Reading the interface of a minibinder against an Aeromonas DUF4406 protein

The starting design is a 66-residue minibinder that rests its strands and first helix against a helical face of its target, a DUF4406 domain-containing protein from Aeromonas. Nothing here is measured; every structure and outcome is a computed prediction.

Target sequence: MTVKPKELNEQWLIDLTGVKVYIAGPMTGLPMLNRPAFFAAEAYLQAQGAVVMNRAILPDGFSHDAYMRIAIPMMMECEAVAFLPGWQQSKGARQEFTRAHAYGLELLQLEVEEVVGELWVKRHLPLVV

Starting binder sequence: MSIVTVEFKFDDLEEIEEYLREVIAAIRFGGDPEASIEAIIDGKDLKLRLSGRPPYRQRRIAGIIR

Structure prediction before any mutation:
């Protein structure tokens, strides 16, 4: 059983049990294509009970456009999208954001921290006005 | 009604225009006749406000892809 920090109120807690969640965020131009952050997000979301769709499992070596052509269908099978920090500067993630909003998916912002060189997701918050 | 406001920083105006075109295309794909887009451009900054139907479980029922 996971206990949320007391500073989070119930209005910010979205129950992810059984929810299909796609992970979005920057990859191109980052070390290791930002895979450590994507897998940290996957571990966190799975611990929250989610069914995770993680594009970072795809092999290296394909074009950016090829990854996008695969990623959109992956996301469209989900009910929510969880955005890693920095997604606003990523062209691919911006495309995922607009498609997910238009399609009515739940939009979540992940908060990440680095502890002793390792990345950890602390919480998921609504990406809301 | 659901409202999402996001701020973006781009390298130039051409990139903003390209992104807004993609936003419009995504709205058409989603098929929400009451969707609205508000964009404020200030130099290389874009403040984008998207509104439409609330994200209440309807997305699973209306999961028809256009």
């Amino acid at each position: 059983m996971t206990v949320k920090p007391k500073e989070l109120n119930e209005q910010w807690l979205i129950d992810l049990t059984g929810v299909k969640v796609y992970i979005a965020g920057p990859m191109t131009g980052l070390p290791m294509l930002n895979r450590p952050a994507f897998f940290a997000a996957e571990a966190y979301l799975q611990a929250q009970g989610a069914v995770v769709m993680n594009r970072a499992i795809l092999p290296d070596g394909f074009s950016h456009d090829a990854y996008m052509r695969i990623a959109i269908p992956m996301m469209m099978e989900c009910e929510a999208v969880a955005f890693l920090p920095g997604w606003q500067q990523s062209k691919g993630a911006r495309q995922e954001f607009t498609r997910a909003h238009a399609y009515g998916l739940e939009l979540l912002q992940l908060e990440v921290e680095e502890v002793v060189g390792e990345l950890w997701v602390k919480r998921h918050l609504p990406l809301v006005v | 009604m659901s409202i999402v406001t996001v701020e973006f920083k781009f390298d130039d105006l051409e990139e903003i225009e390209e992104y807004l075109r993609e936003v419009i295309a995504a709205i058409r794909f989603g098929g929400d006749p009451e969707a609205s887009i508000e964009a404020i451009i200030d130099g290389k900054d874009l403040k984008l406000r998207l509104s439409g139907r609330p994200p209440y479980r309807q997305r699973r029922i209306a999961g028809i892809i256009r």

From the binder's strands, Val4, Val6, Phe8 and Leu50 gather around target Phe97, with target Trp87 and His101 alongside. The binder's first helix follows the target from Lys91 to Tyr103, and its second reaches target Glu79 and Glu106. Each round compares one change with the current lead, which is initially this design.

Round 1. Should you prioritize Glu15 to Arg when choosing binders to make?

Result: No, predicted binding falls sharply. Glu15, in the binder's first helix, has no stable target partner, and the variant cannot be placed reliably, so contacts do not explain the drop. Repulsion from nearby target Lys91 and Arg94 is one possibility.

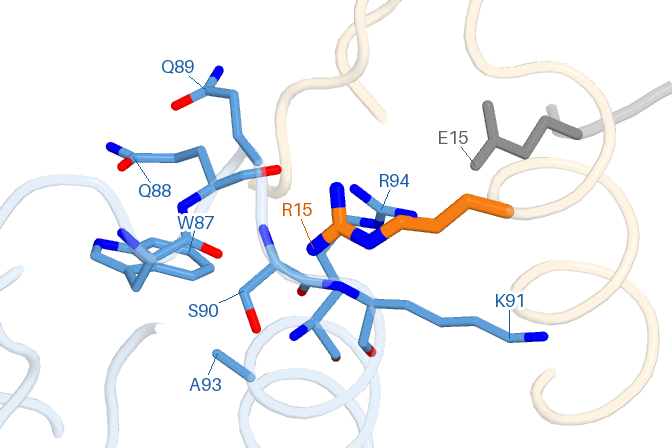
Glu15 to Arg is overlaid on the earlier pose near target Lys91 and Arg94, with the old side chain gray, the new one orange and target residues blue. These views use one predicted model apiece and draw its polar contacts as dashes; some don't hold up in repeat predictions, and the text doesn't count them.

Round 2. Does Glu22 to Arg bring stronger binding than the current lead's?

Result: No, modelled binding weakens greatly. Binder Glu22 hydrogen-bonds to target Gln95 from the first helix, while the arginine version finds no convincing fit. A long, positive side chain may suit this already basic target helix poorly.

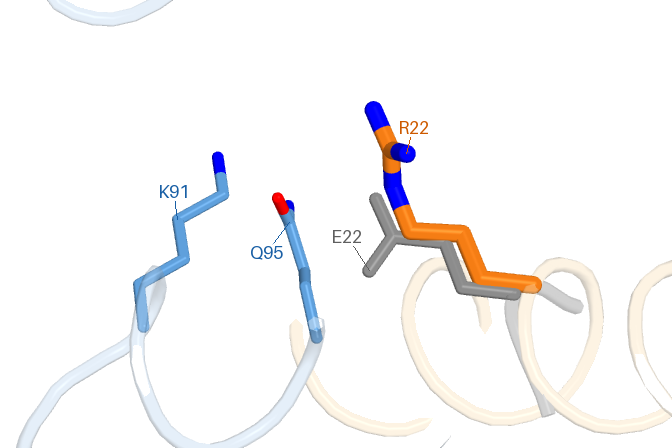
Glu22 to Arg is shown with target Lys91 and Gln95.

Round 3. Does Leu50 to Val compromise binding?

Result: Yes, severely, in the prediction. Leu50 reaches from the binder's third strand to target Phe97 and His101. With valine, the binder's placement is uncertain. Valine is also hydrophobic, but is probably too short to meet those rings.

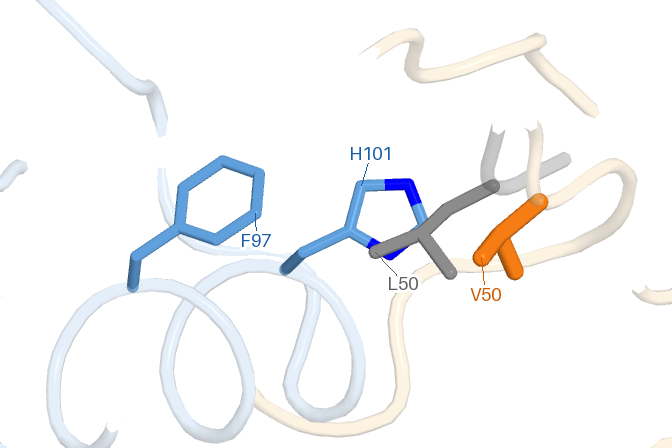
Leu50 to Val is overlaid on the earlier pose beside target Phe97 and His101.

Round 4. Does Phe8 to Val cost us anything?

Result: Yes, predicted binding is lost to a degree that is clear. Phe8, on the binder's first strand, lies against target Trp87, Gln88, Arg94 and Phe97. The variant has no dependable docked position, perhaps because valine cannot cover the surface that a broad ring does.

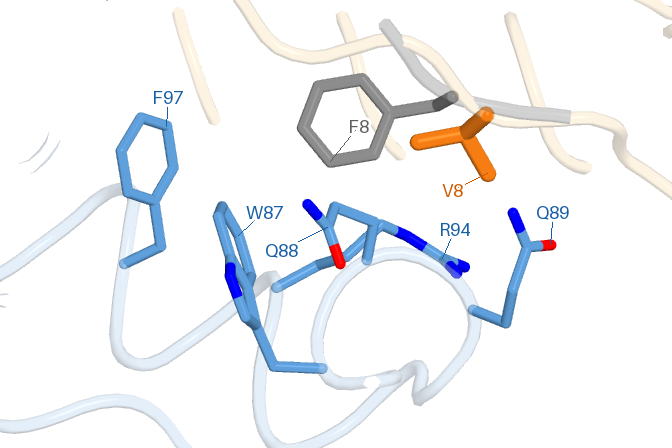
Phe8 to Val appears among target Trp87, Gln88, Arg94 and Phe97.

Round 5. Would the binder bind better or worse after Val4 to Glu?

Result: Worse, by the computation. Val4, also on the binder's first strand, touches target Phe97 and His101, and glutamate leaves the arrangement in doubt. Taking a charge out of water to sit against these rings is likely costly.

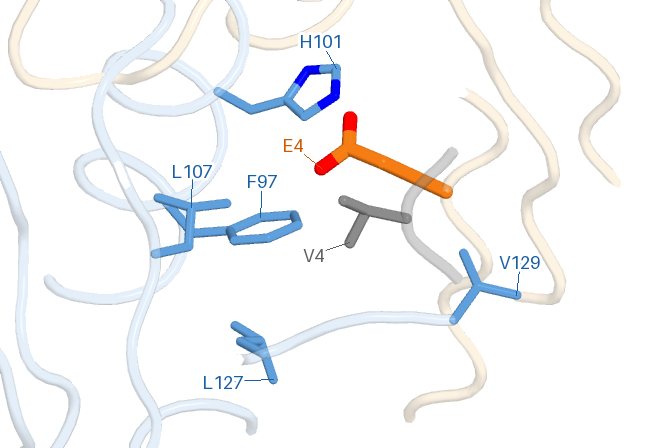
Val4 to Glu is overlaid on the earlier pose near target Phe97, His101 and Leu127.

Round 6. What impact does Phe29 to Glu have on binding strength?

Result: Predicted strength increases, and this variant becomes the current lead. In the binder's first helix, Phe29 leans on target Tyr103. Glutamate keeps that contact, adds a hydrogen bond to it and forms a salt bridge with target Arg99. The site seems to reward a side chain that serves both polar partners.

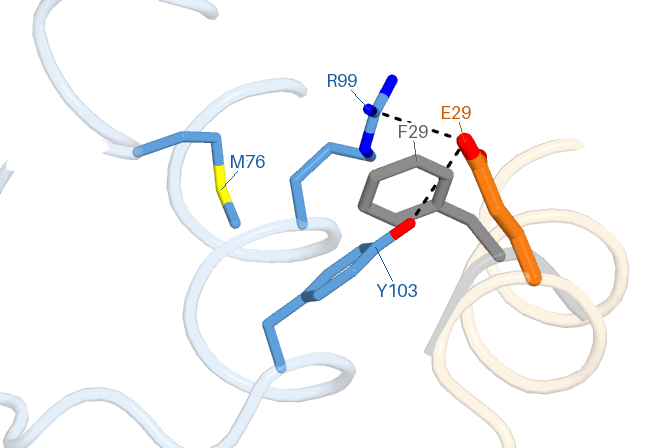
Phe29 to Glu is shown with target Arg99 and Tyr103.

Round 7. Does Phe10 to Ile deserve priority?

Result: No, expected binding falls steeply. Phe10 sits in a binder loop against target Arg94, and the isoleucine variant yields no trustworthy complex. Flat aromatic rings pair well with arginine, which a branched aliphatic group may fail to imitate.

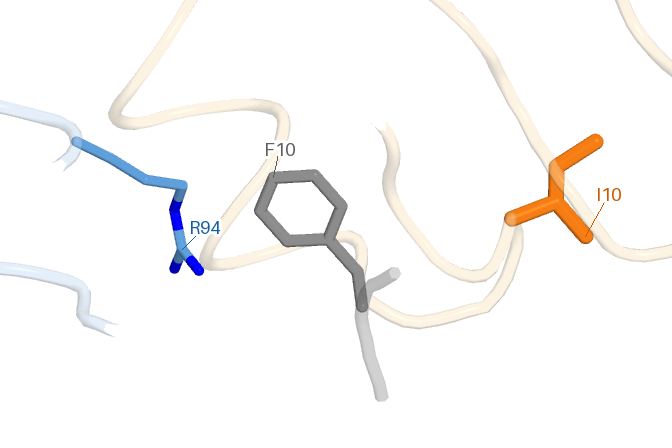
Phe10 to Ile is overlaid on the earlier pose beside target Arg94.

Round 8. Does Phe8 to Glu give stronger binding than the current lead's?

Result: No, computed binding is far weaker. The binder gives up the ring that meets target Trp87, Gln88, Arg94 and Phe97, and cannot be positioned with confidence. Even with Arg94 nearby, this partly aromatic patch appears to suit a charge badly.

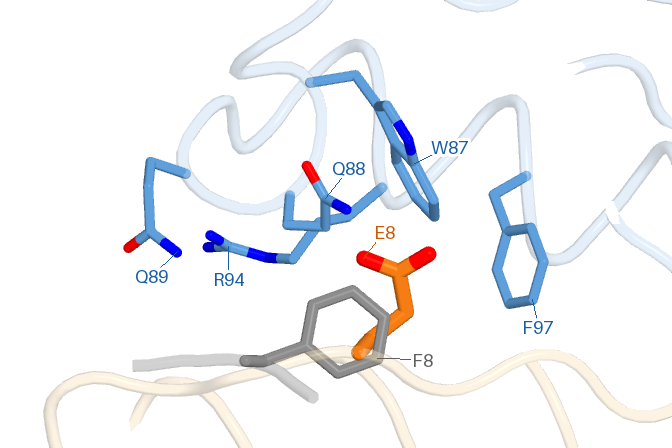
Phe8 to Glu is overlaid on the earlier pose among target Trp87, Arg94 and Phe97.

Round 9. Is binding compromised by Tyr19 to Phe?

Result: No, predicted binding is about intact. Tyr19, in the binder's first helix, rests on target Arg94 and hydrogen-bonds to target Thr98. Phenylalanine loses that bond but lies against both residues, suggesting that the hydroxyl is dispensable. With no clear gain, the current lead keeps tyrosine.

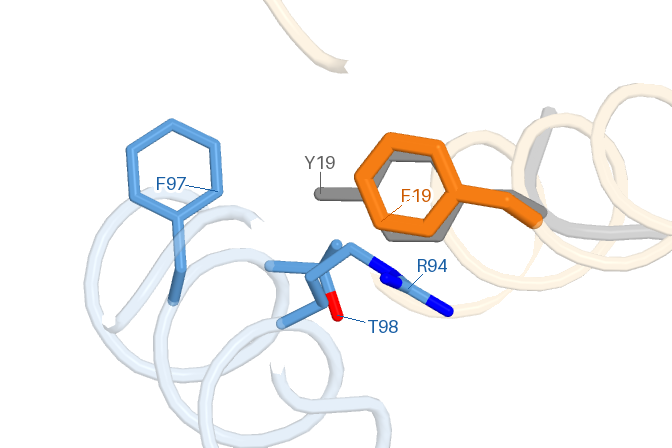
Tyr19 to Phe appears with target Arg94, Phe97 and Thr98.

Round 10. Is there a cost to changing Ala26 to Ser?

Result: No appreciable cost; modelled binding holds. Either small side chain on the binder's first helix fits against target Thr98. Elsewhere, the salt bridge from binder Glu18 to target Lys91 disappears. Alanine stays in the current lead.

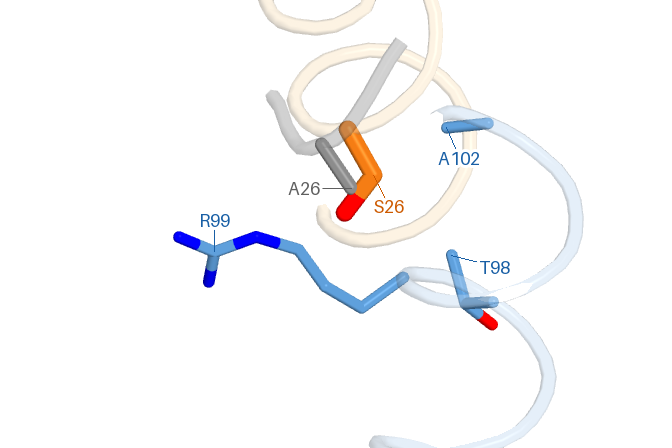
Ala26 to Ser is shown beside target Thr98, Arg99 and Ala102.

Round 11. Would binding be better or worse after Val4 to Arg?

Result: Much worse, the prediction says. In the current lead, Val4 contacts target Phe97, His101 and Val128. Arginine instead hydrogen-bonds to the backbone of target His101 and Ala102, and the binder moves. New contacts include a salt bridge from binder Glu15 to target Arg94, but binder Val6 and Phe8 leave target Trp87, and binder Ile3 loses its backbone bond with target Val129. The gains apparently cannot repay those losses.

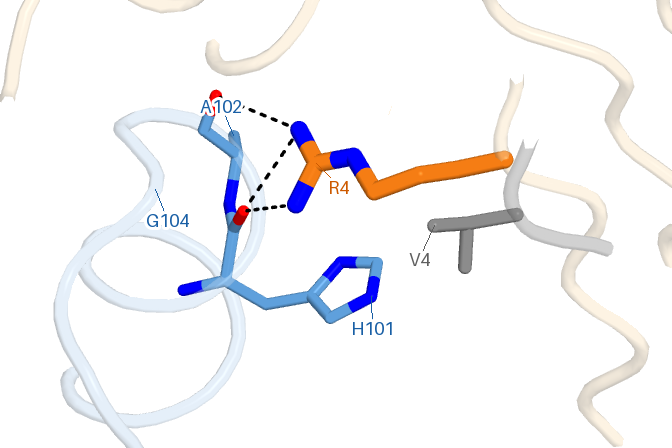
Val4 to Arg is shown near target His101, Ala102 and Gly104, with the old binder overlaid on the new pose.

Round 12. How does Glu18 to Gln affect binding strength?

Result: Computed strength is essentially unaffected, and the current lead stands. Glu18, in the binder's first helix, pairs with target Lys91, whereas neutral glutamine holds no lasting contact. This salt bridge seems to add little, as is common where water competes for the charges.

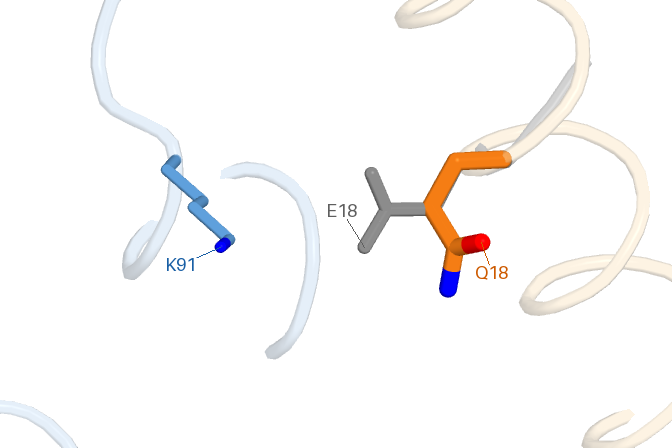
Glu18 to Gln appears beside target Lys91.

Round 13. Should Phe10 to Asn be high on your list to make?

Result: No, predicted binding drops a long way. Without the binder's loop ring against target Arg94, no reliable arrangement emerges. Polar asparagine and hydrophobic isoleucine both fare badly, which points to a need for the ring's size or shape.

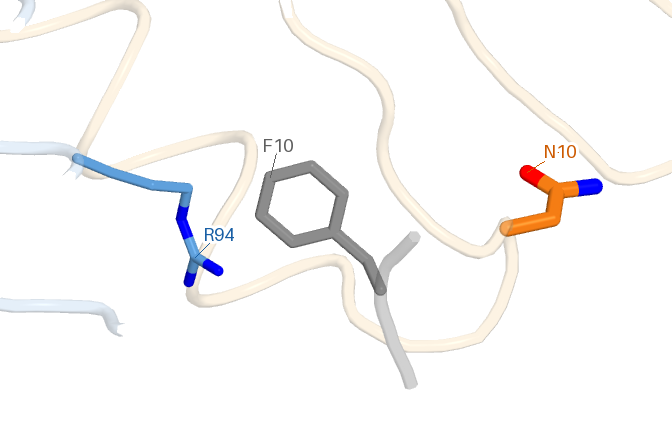
Phe10 to Asn is overlaid on the earlier pose next to target Arg94.

Round 14. Does Pro55 to Asn bring about stronger binding?

Result: Yes, stronger binding is predicted, and the change joins Glu29 in the current lead. Pro55, in a binder loop, makes no consistent target contact. Asparagine settles against target Glu106 and hydrogen-bonds to it, while binder Arg57 gains a backbone hydrogen bond to the same residue. An amide suits an acidic partner, and removing proline may also let the loop adjust.

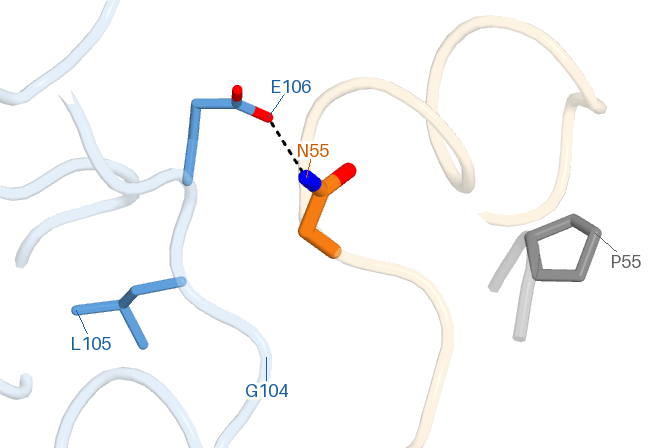
Pro55 to Asn is shown near target Gly104, Leu105 and Glu106, with the old binder overlaid on the new pose.

Round 15. Does Phe8 to Tyr harm binding?

Result: Yes, modelled binding suffers heavily. Tyrosine adds only a hydroxyl to the binder ring nestled among target Trp87, Gln88, Arg94 and Phe97, yet the docking becomes uncertain. Together with valine and glutamate, this suggests a snug site that needs a full ring and has little room for a polar tip.

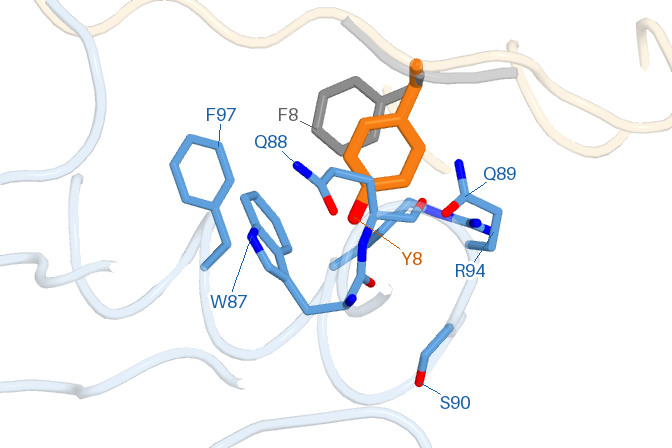
Phe8 to Tyr is overlaid on the earlier pose among target Trp87, Gln88, Arg94 and Phe97.

Round 16. Do we give up anything with Asn55 to Gly?

Result: Yes, expected binding declines, so asparagine stays. Glycine loses the binder loop's side-chain hold on target Glu106 and only grazes target Gly104. The binder shifts, parting its Val4, Glu18 and Arg53 from target His101, Lys91 and Gly104, respectively. Asparagine's advantage therefore probably involves its side chain, beyond the mere absence of proline.

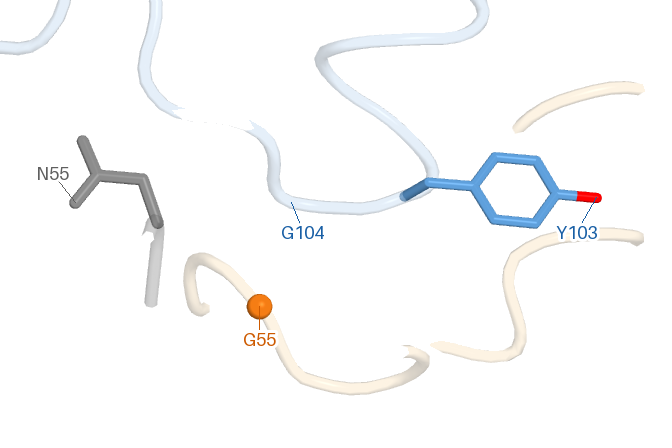
Asn55 to Gly is shown near target Tyr103 and Gly104, with the old binder overlaid on the new pose.

Round 17. Would the binder do better or worse with Gly30 to Ala?

Result: Far better in predicted binding, making this the current lead. Gly30, in the binder's first helix, only brushes target Ala102 and Tyr103, while alanine sits against both. Binder Ser2 also gains hydrogen bonds to target His101 and contact with target Val128. The added methyl plausibly fills a gap and steadies the helix.

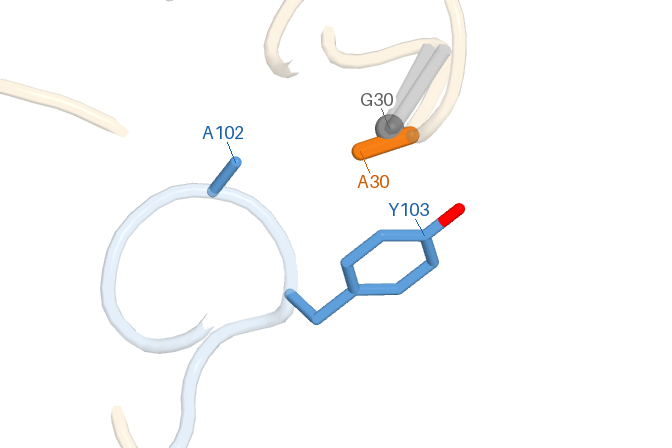
Gly30 to Ala appears with target Ala102 and Tyr103.

Round 18. What does Glu7 to Thr do to binding strength?

Result: Predicted strength is about the same, and the change is not kept. Either residue on the binder's first strand only skims target Gln88, so the position seems to contribute little.

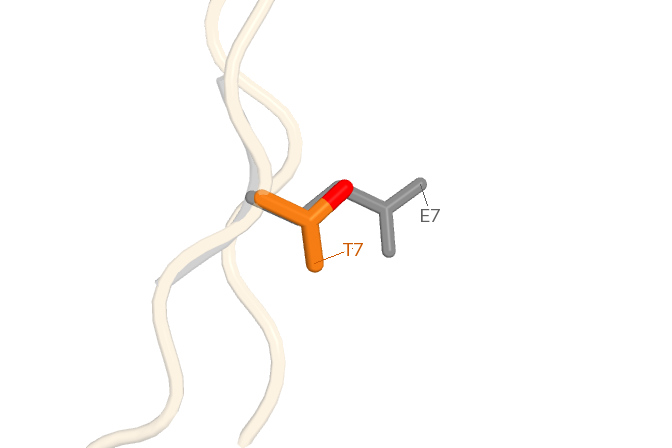
Glu7 to Thr is shown with no target residue close enough to draw.

The best design overall carries Phe29 to Glu, Gly30 to Ala and Pro55 to Asn. It ranks far above the start in predicted binding, and its interface is modelled with confidence.

Final binder sequence: MSIVTVEFKFDDLEEIEEYLREVIAAIREAGDPEASIEAIIDGKDLKLRLSGRPNYRQRRIAGIIR

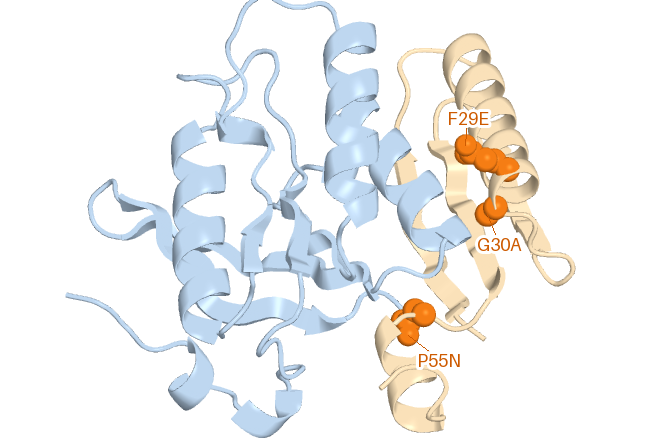
The final complex shows the target in pale blue and the binder in pale orange, with side chains that differ from the start as orange spheres.

What does this target want from a binder? The predictions favor a closely fitted nonpolar surface against target Trp87, Phe97 and His101, supplied by binder Val4, Val6, Phe8 and Leu50, with the ring of binder Phe10 on target Arg94. Around that core, they favor glutamate at binder position 29 for target Arg99 and Tyr103, alanine at 30 for target Ala102 and Tyr103, and asparagine at 55 for target Glu106. Binder positions 7, 18, 19 and 26 each tolerate the one alternative tried.

The predictions argue against either charge at binder position 4, a shorter side chain at 50, loss of the ring at 10, glycine at 55, and arginine in place of the glutamates at 15 and 22, near the target's basic helix. At binder position 8 they favor phenylalanine over every alternative tried, even one as close as tyrosine.